# Fitting a minibinder to a patch of aromatic rings and charges

How does a small protein cover an oily surface without clashing with the charges around it? That was the problem posed by this site on a bacterial polymerase beta nucleotidyltransferase domain-containing protein. Phenylalanine rings lay among lysines, acidic side chains and the edge of a strand, facing two helices of a 65-residue binder.

The target: MILITKELPDEFKDDIIEAIKILNNAGCKEVYIFGSLVRGNYNEFSDIDIAVRGLSKKIFFEIGGKLLMNLKHKFDLVELEEGNSFSEFIEENEVFIRVA

The starting binder: MKYTEEYLEEILNDPEVKKISKYPDFKIHLKYLKETFAKADEKERKGIVAMFLQMAEQYKKLEKQ

Predicted complex (target, then binder):
């Protein structure tokens, strides 16, 4: 299921849709956008900050590499999993929009 | 062929990478990195290395907090 909202900038939507398709096909359960695209302080060179739940660690690097080959904008891919040191930091400091 | 097992080991021997290896979740990712890299072809390996370096930068930022 793909949930694109008016809150997200039009110029990034094609890449976000493509990312969701790749992540859903990989068995990812939840996909979020965060960072500058959500805060509204982005420009044309901004990264797409993508957060996921339920993506297998066994395929994380494989799927990340596939995103690299298919997205036009730079992106970050982070996991929102319990016990993940980086995810705990961003969950405390960022606002997320669920897109899948 | 640039993306050899030796090349990956050189990346993993970086002192800054070793420093962030103290994080348990990072150690789990290192295990799956090595397994994924071993099975991958040259094009896939390029992407895998790029994603690992991105993750390493995330943990380096966390280390500085």
């Amino acid at each position: 299921m793909i949930l694109i909202t008016k809150e997200l900038p039009d110029e990034f939507k094609d890449d976000i849709i493509e990312a969701i398709k790749i992540l859903n096909n990989a068995g990812c359960k939840e996909v979020y956008i965060f960072g500058s695209l959500v805060r509204g302080n982005y420009n044309e060179f901004s990264d797409i900050d993508i957060a996921v739940r339920g993506l297998s660690k066994k395929i994380f690097f494989e799927i990340g590499g596939k995103l690299l080959m298919n997205l036009k904008h730079k992106f970050d891919l982070v996991e929102l999993e319990e016990g993940n040191s980086f995810s705990e930091f961003i969950e405390e400091n960022e606002v997320f929009i669920r897109v899948a | 062929m640039k993306y050899t097992e030796e090349y990956l080991e050189e990346i993993l021997n970086d002192p800054e990478v070793k420093k962030i290896s103290k994080y348990p979740d990072f150690k789990i990712h290192l295990k799956y990195l090595k397994e994924t890299f071993a099975k991958a072809d040259e094009k896939e390996r390029k992407g895998i290395v790029a994603m690992f370096l991105q993750m390493a930068e995330q943990y380096k930022k966390l280390e500085k907090q």

Every structure and binding outcome here was predicted by computer, not measured. Each round modified the best design so far and was judged against it.

## Round 1: His29Lys + Leu62Phe

We began with the binder's His29, on helix 3, which touched the target's Lys57 and Phe61 and hydrogen-bonded to Glu79. Its Leu62, on helix 4, lay against the target's Ser85, Phe86 and Phe89. With both replacements, predicted affinity held about steady, so neither was kept.

Lys29 formed a salt bridge with Glu79 but brought its positive charge near Lys57, perhaps cancelling the benefit. Phe62 kept the leucine's partners.

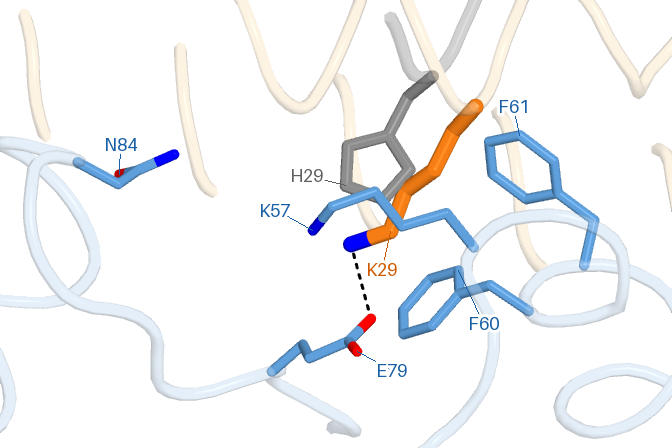
His29Lys near the target's Lys57, Phe61 and Glu79, with the old side chain gray, the new one orange and target residues blue. Here and below, any dashes link polar atoms that lie close in one sampled model; the discussion ignores those that don't recur across predictions.

## Round 2: His29Lys + Gly47Ala

Here the His29 replacement was paired with one at Gly47, on helix 4, which grazed the target's Gly65 and Leu68. The predicted effect on binding: unfavorable.

Ala47 reached both residues, and Lys29 again paired with Glu79. However, lysine lacked histidine's contact with Lys57, and the binder's Thr36 lost its hydrogen bond to the target's Lys58 backbone. Those losses may have outweighed the gains.

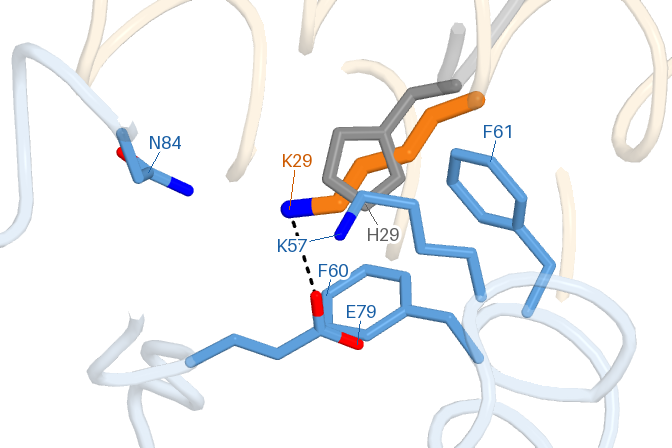
His29Lys beside the target's Lys57, Phe61 and Glu79.

## Round 3: Gly47Tyr + Met55Leu + Gln58Ala

Along helix 4, Gly47 skimmed the target, Met55 rested on its Phe60 and Phe61, and Gln58 met its Phe86. All told, this variant was predicted to bind more weakly.

Tyr47 reached the target's Gly65, Leu68 and Met69, while Leu55 and Ala58 kept their partners. The binder's Gln54 lost the target's Asp76, possibly because the reshaped helix sat differently.

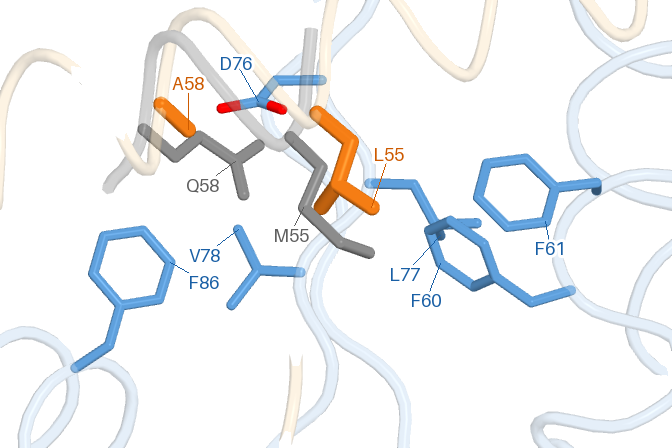
Met55Leu and Gln58Ala facing the target's Phe60, Phe61 and Phe86.

## Round 4: Asp25Glu + Leu62Phe

Asp25, on helix 3, touched the target's Asn84 and hydrogen-bonded to Ser85, while Leu62 met Ser85, Phe86 and Phe89. Swapping in this pair gave a stronger predicted binder, and it became the best design so far.

Glu25 kept Asn84 but gave up the Ser85 bonds and approached the target's negative Glu81, hardly an obvious gain. Phe62 may have covered the neighboring rings more fully than leucine, though neither replacement was tested alone.

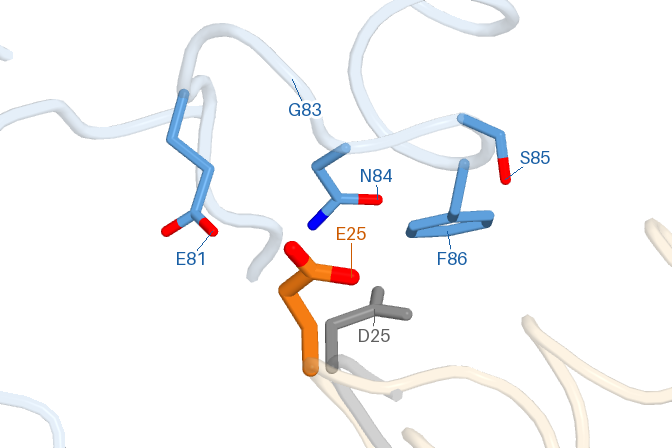
Asp25Glu near the target's Glu81, Asn84 and Ser85.

## Round 5: Tyr32His + Phe52Leu

Tyr32, on helix 3, lay against the target's Lys57 and Lys58, and Phe52, on helix 4, against its Phe61. Predicted binding for this pair was far worse than for the best design so far.

His32 touched only Lys58, and Leu52 still met Phe61. Shrinking both side chains may have left the lysines and the ring less well covered.

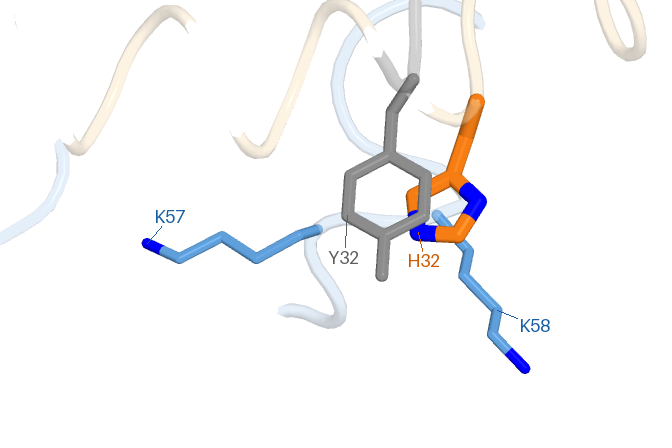
Tyr32His beside the target's Lys57 and Lys58.

## Round 6: Thr36His + Ala50Val

Thr36, on helix 3, hydrogen-bonded to the target's Lys58 backbone, while Ala50, on helix 4, just brushed its Leu68. With these replacements, affinity was expected to fall sharply.

His36 preserved the bond and Val50 settled against Leu68, but the binder's Phe52 left the target's Phe61. The added bulk may have disturbed the central fit.

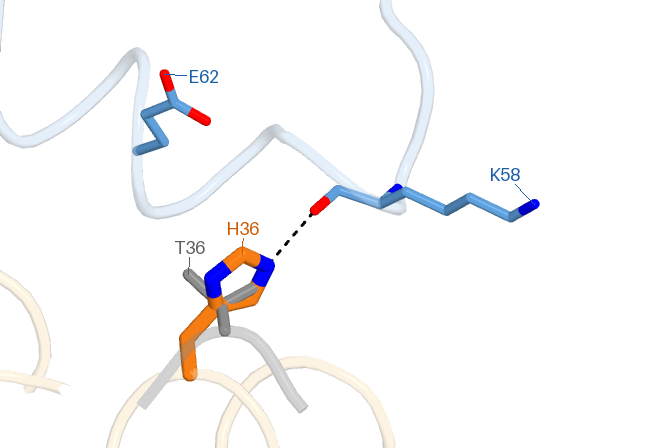
Thr36His near the target's Lys58 and Glu62.

## Round 7: His29Lys + Leu33Ala

By now His29 touched the target's Phe60 as well as Lys57, Phe61 and Glu79. Leu33, a turn along, also met Phe61. The modelled effect on binding: strongly unfavorable.

Lys29 kept those neighbors, with a salt bridge to Glu79. Ala33 still touched Phe61, but a methyl group probably buried much less of that ring than leucine had.

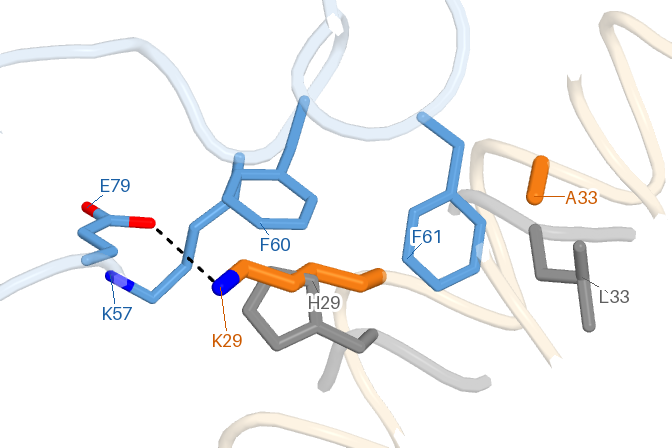
His29Lys and Leu33Ala around the target's Phe60, Phe61 and Glu79.

## Round 8: His29Lys + Met51Ile

Across from His29, Met51 on helix 4 lay against the target's Gly64, Leu68 and Phe75. Altogether, replacing the two weakened computed binding.

Lys29 made its usual salt bridge. Ile51 traded Leu68 for the target's Phe60 and Phe61, while the binder's Met55 lost Phe60. These exchanges did not reveal which replacement was responsible.

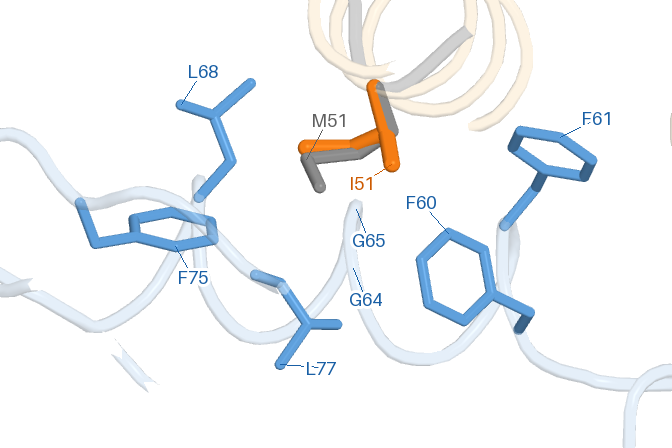
Met51Ile among the target's Phe60, Phe61, Gly64, Leu68 and Phe75.

## Round 9: Ile28Leu + Phe52Leu + Phe62Leu

Ile28, on helix 3, touched the target's Lys57, Phe52 met its Phe61, and Phe62 met its Ser85, Phe86 and Phe89. Putting leucine at all three produced a much weaker predicted binder.

Leu28 and Leu62 kept their partners, but Leu52 scarcely reached Phe61. Removing rings from both aromatic patches plausibly cost buried surface.

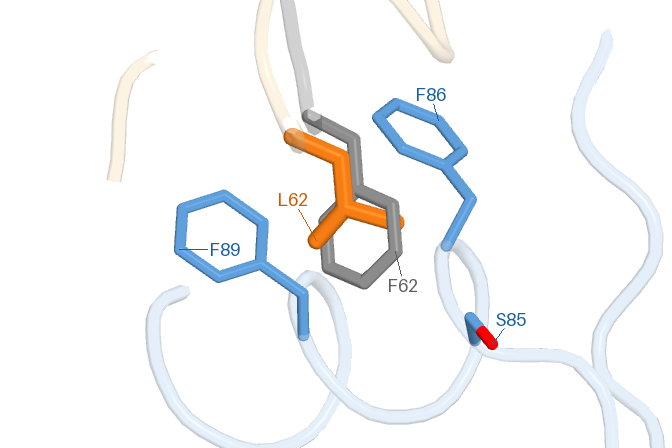
Phe62Leu against the target's Ser85, Phe86 and Phe89.

## Round 10: Ile28Glu + His29Lys + Tyr32His

The binder's Ile28, His29 and Tyr32 all touched the target's Lys57. This variant's predicted binding fell far below that of the best design so far.

Glu28 touched Lys57 without forming a salt bridge, Lys29 paired with Glu79, and His32 retained only Lys58. The more polar trio may have fitted poorly around the hydrocarbon stem of Lys57.

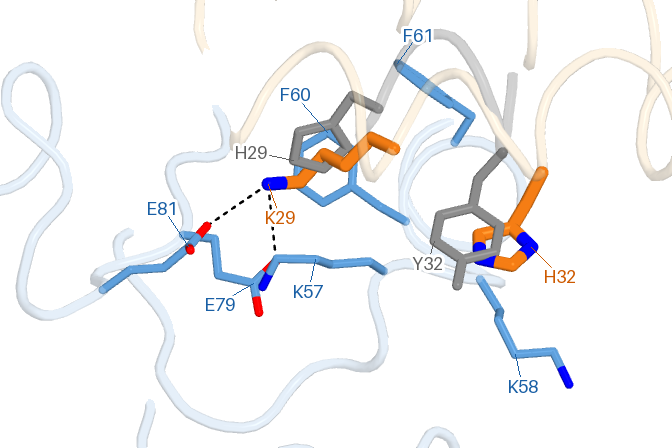
His29Lys and Tyr32His near the target's Lys57, Lys58 and Glu79.

## Round 11: His29Lys + Tyr32His + Gly47Ala

His29 and Tyr32 shared the target's Lys57, while Gly47 made only glancing contact farther away. With all three replaced, modelled affinity dropped steeply.

Lys29 bridged to the target's Glu79 and Ala47 met Gly65 and Met69, but His32 missed Lys57. The binder's Gln54 also lost hydrogen bonds to the target's Asp76 and Leu77, suggesting a loosened hold on the strand.

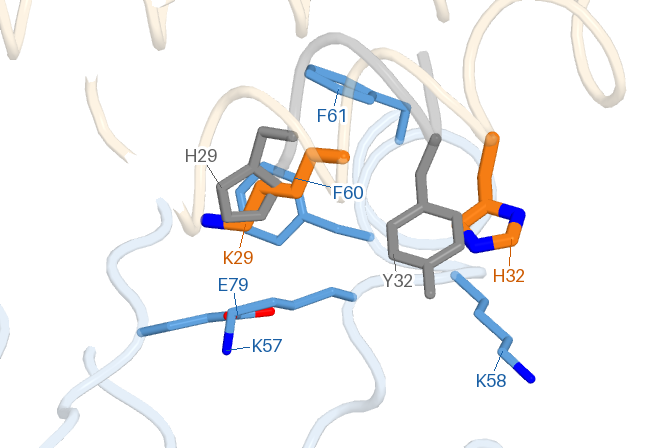
His29Lys and Tyr32His with the target's Lys57, Lys58, Phe61 and Glu79.

## Round 12: His29Lys + Tyr32His + Met55Leu

The same helix 3 pair was combined with a replacement of Met55, which shared the target's Phe60 and Phe61 with His29. The computed effect on binding: very unfavorable.

Leu55 kept both rings, and Lys29 formed salt bridges with the target's Glu79 and Glu81. His32 again missed Lys57. Extra charge pairing apparently could not compensate, perhaps because exposed charges were already well served by water.

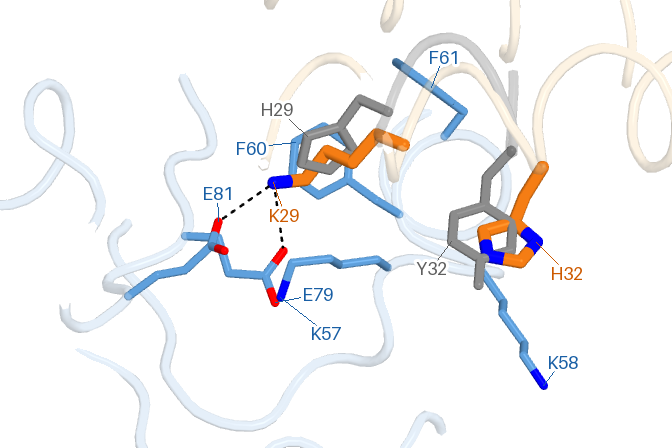
His29Lys and Tyr32His near the target's Lys57, Glu79 and Glu81.

## Round 13: Tyr32His + Gly47Ala + Met51Ile

Tyr32 lay on the target's Lys57 and Lys58, Gly47 hovered by Gly65 and Leu68, and Met51 met Gly64, Leu68 and Phe75. Taken together, these replacements were predicted to strengthen binding, and all were carried forward.

This time His32 held both target lysines. Ala47 rested on Gly65, and Ile51 met Phe61, Gly64 and Phe75. Glycines leave room on a helix surface, which these compact side chains may have filled well together. Each replacement had appeared in a weaker predicted design, so the combination seemed to matter.

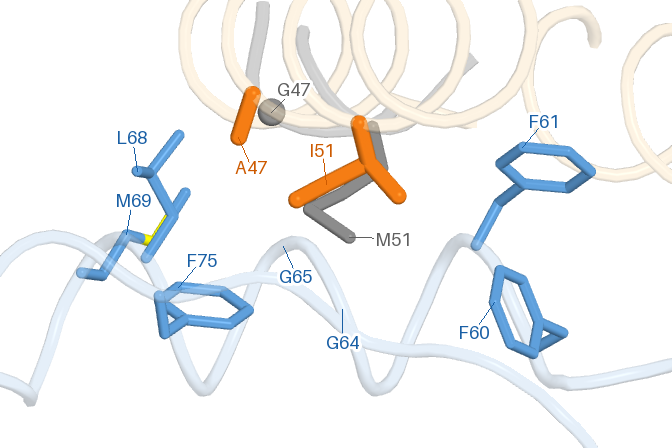
Met51Ile and Gly47Ala facing the target's Phe61, Gly64, Gly65 and Phe75.

## Round 14: His29Arg + Phe62Leu

His29 still spanned the target's Lys57, Phe60, Phe61 and Glu79, and Phe62 covered its Ser85, Phe86 and Phe89. Introducing this pair left a weaker predicted binder.

Arg29 abandoned all of histidine's partners for a salt bridge with the target's Glu81, while Leu62 kept its neighbors. Lost packing at position 29, the smaller side chain at 62, or both could have been responsible.

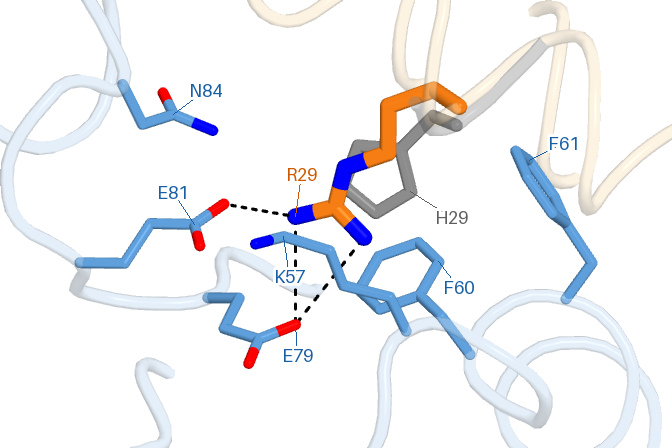
His29Arg near the target's Phe61, Glu79 and Glu81.

## Round 15: Ile28Leu + Phe62Tyr

Ile28 leaned on the target's Lys57, and Phe62 on its Ser85, Phe86 and Phe89. Expected binding for this variant was much poorer than for the best design so far.

Leu28 kept Lys57, but Tyr62 retained only Phe89. Its hydroxyl may have been hard to accommodate, displacing the ring.

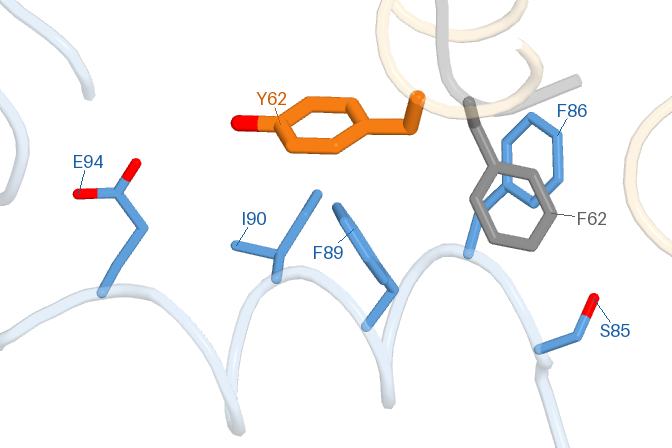
Phe62Tyr beside the target's Ser85, Phe86 and Phe89.

## Round 16: Ile28Leu + Lys43Phe + Phe52Leu

Ile28 touched the target's Lys57, Lys43 on helix 4 touched its Met69, and Phe52 touched its Phe61. With these replacements, predicted affinity fell a long way.

The binder could not be placed reliably, so no contacts explained the result. Every variant carrying Leu28 or Leu52 had fared badly, but neither replacement was isolated.

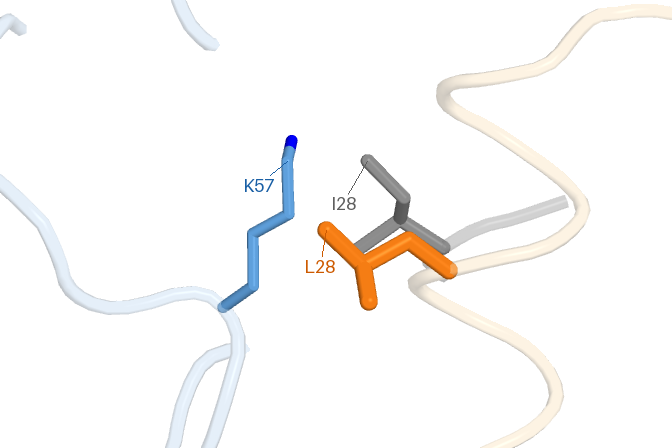
Ile28Leu with the target's Lys57.

## Round 17: His32Asn + Lys43Tyr + Ile51Thr

His32 lay on the target's Lys57 and Lys58, Lys43 on its Met69, and Ile51 on its Phe61, Gly64 and Phe75. The predicted effect on binding: strongly unfavorable.

Tyr43 kept Met69. Asn32 and Thr51 hydrogen-bonded to the target backbone at Lys57 and Gly65, respectively, but Asn32 stopped packing on the lysines and Thr51 lost Phe75. The binder's Gln54 also lost Asp76 and Leu77. The new bonds probably could not repay those losses.

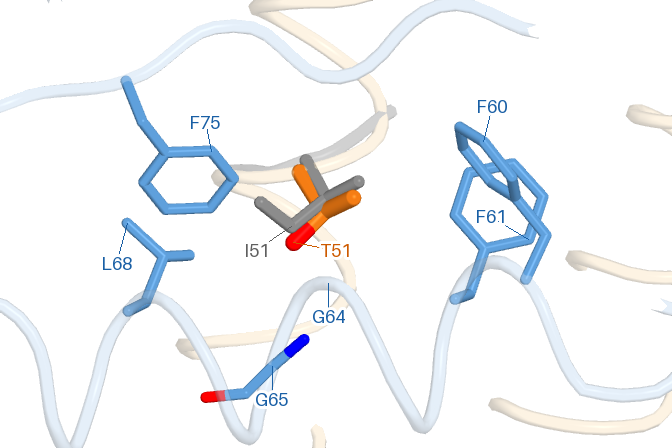
Ile51Thr among the target's Phe61, Gly64, Gly65 and Phe75.

## Round 18: Glu25Ser + Gln54Arg + Tyr59Ile

Glu25 touched the target's Lys57 and hydrogen-bonded to Asn84. On helix 4, Gln54 bonded to the target's Asp76 and the backbone of Phe75 and Leu77, while Tyr59 met Phe86. All told, this variant was predicted to bind far more weakly.

Ser25 hardly reached the target, and Ile59 made no lasting contact. Arg54 formed salt bridges with the target's Asp47 and Asp76 but gave up the backbone bonds, which glutamine's amide, both donor and acceptor, likely suited better.

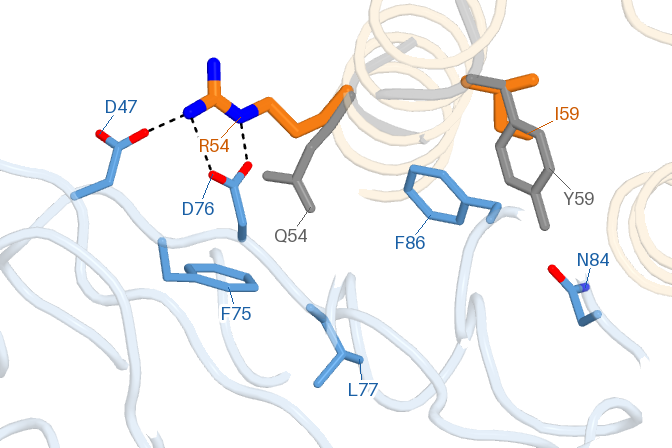
Gln54Arg and Tyr59Ile near the target's Asp47, Asp76, Leu77 and Phe86.

## What the predictions favored

The overall best design came from round 13 and carried Asp25Glu + Tyr32His + Gly47Ala + Met51Ile + Leu62Phe. It was predicted to bind far better than the start, with a confidently modelled interface.

Its sequence: MKYTEEYLEEILNDPEVKKISKYPEFKIHLKHLKETFAKADEKERKAIVAIFLQMAEQYKKFEKQ

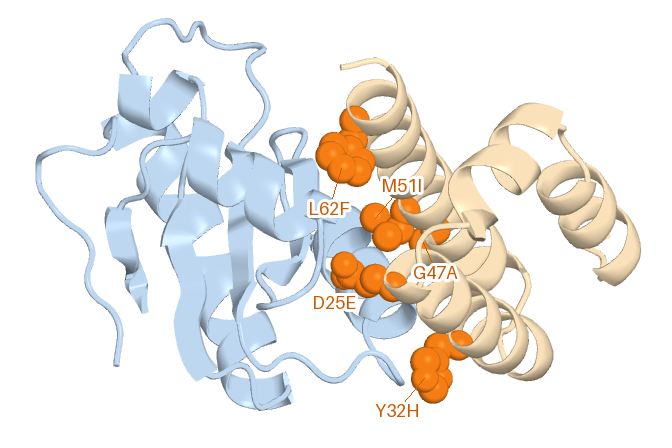
The final complex, with the target pale blue, the binder pale orange and the side chains that differ from the start as orange spheres.

So what did this target want? The predictions favored hydrophobic cover for its Phe61, supplied by the binder's Leu33, Ile48, Ile51, Phe52 and Met55. Compact Ala47 and Ile51 together suited the target's glycines. At its Phe86 and Phe89 patch, phenylalanine was preferred at binder position 62, supported by Tyr59.

Around that core, they favored the binder's Gln54 bonding to the target strand, Glu25 reaching Asn84, Ile28 on Lys57, and His29 joining the aromatic center to Glu79. Histidine at binder position 32 helped form a better design only when it touched both target lysines.

Because replacements came in groups, the cautions remained tentative. The predictions argued against shrinking binder positions 33, 52 or 59, adding hydroxyls at 51 or 62, and trading close packing or backbone hydrogen bonds for salt bridges at 29 or 54.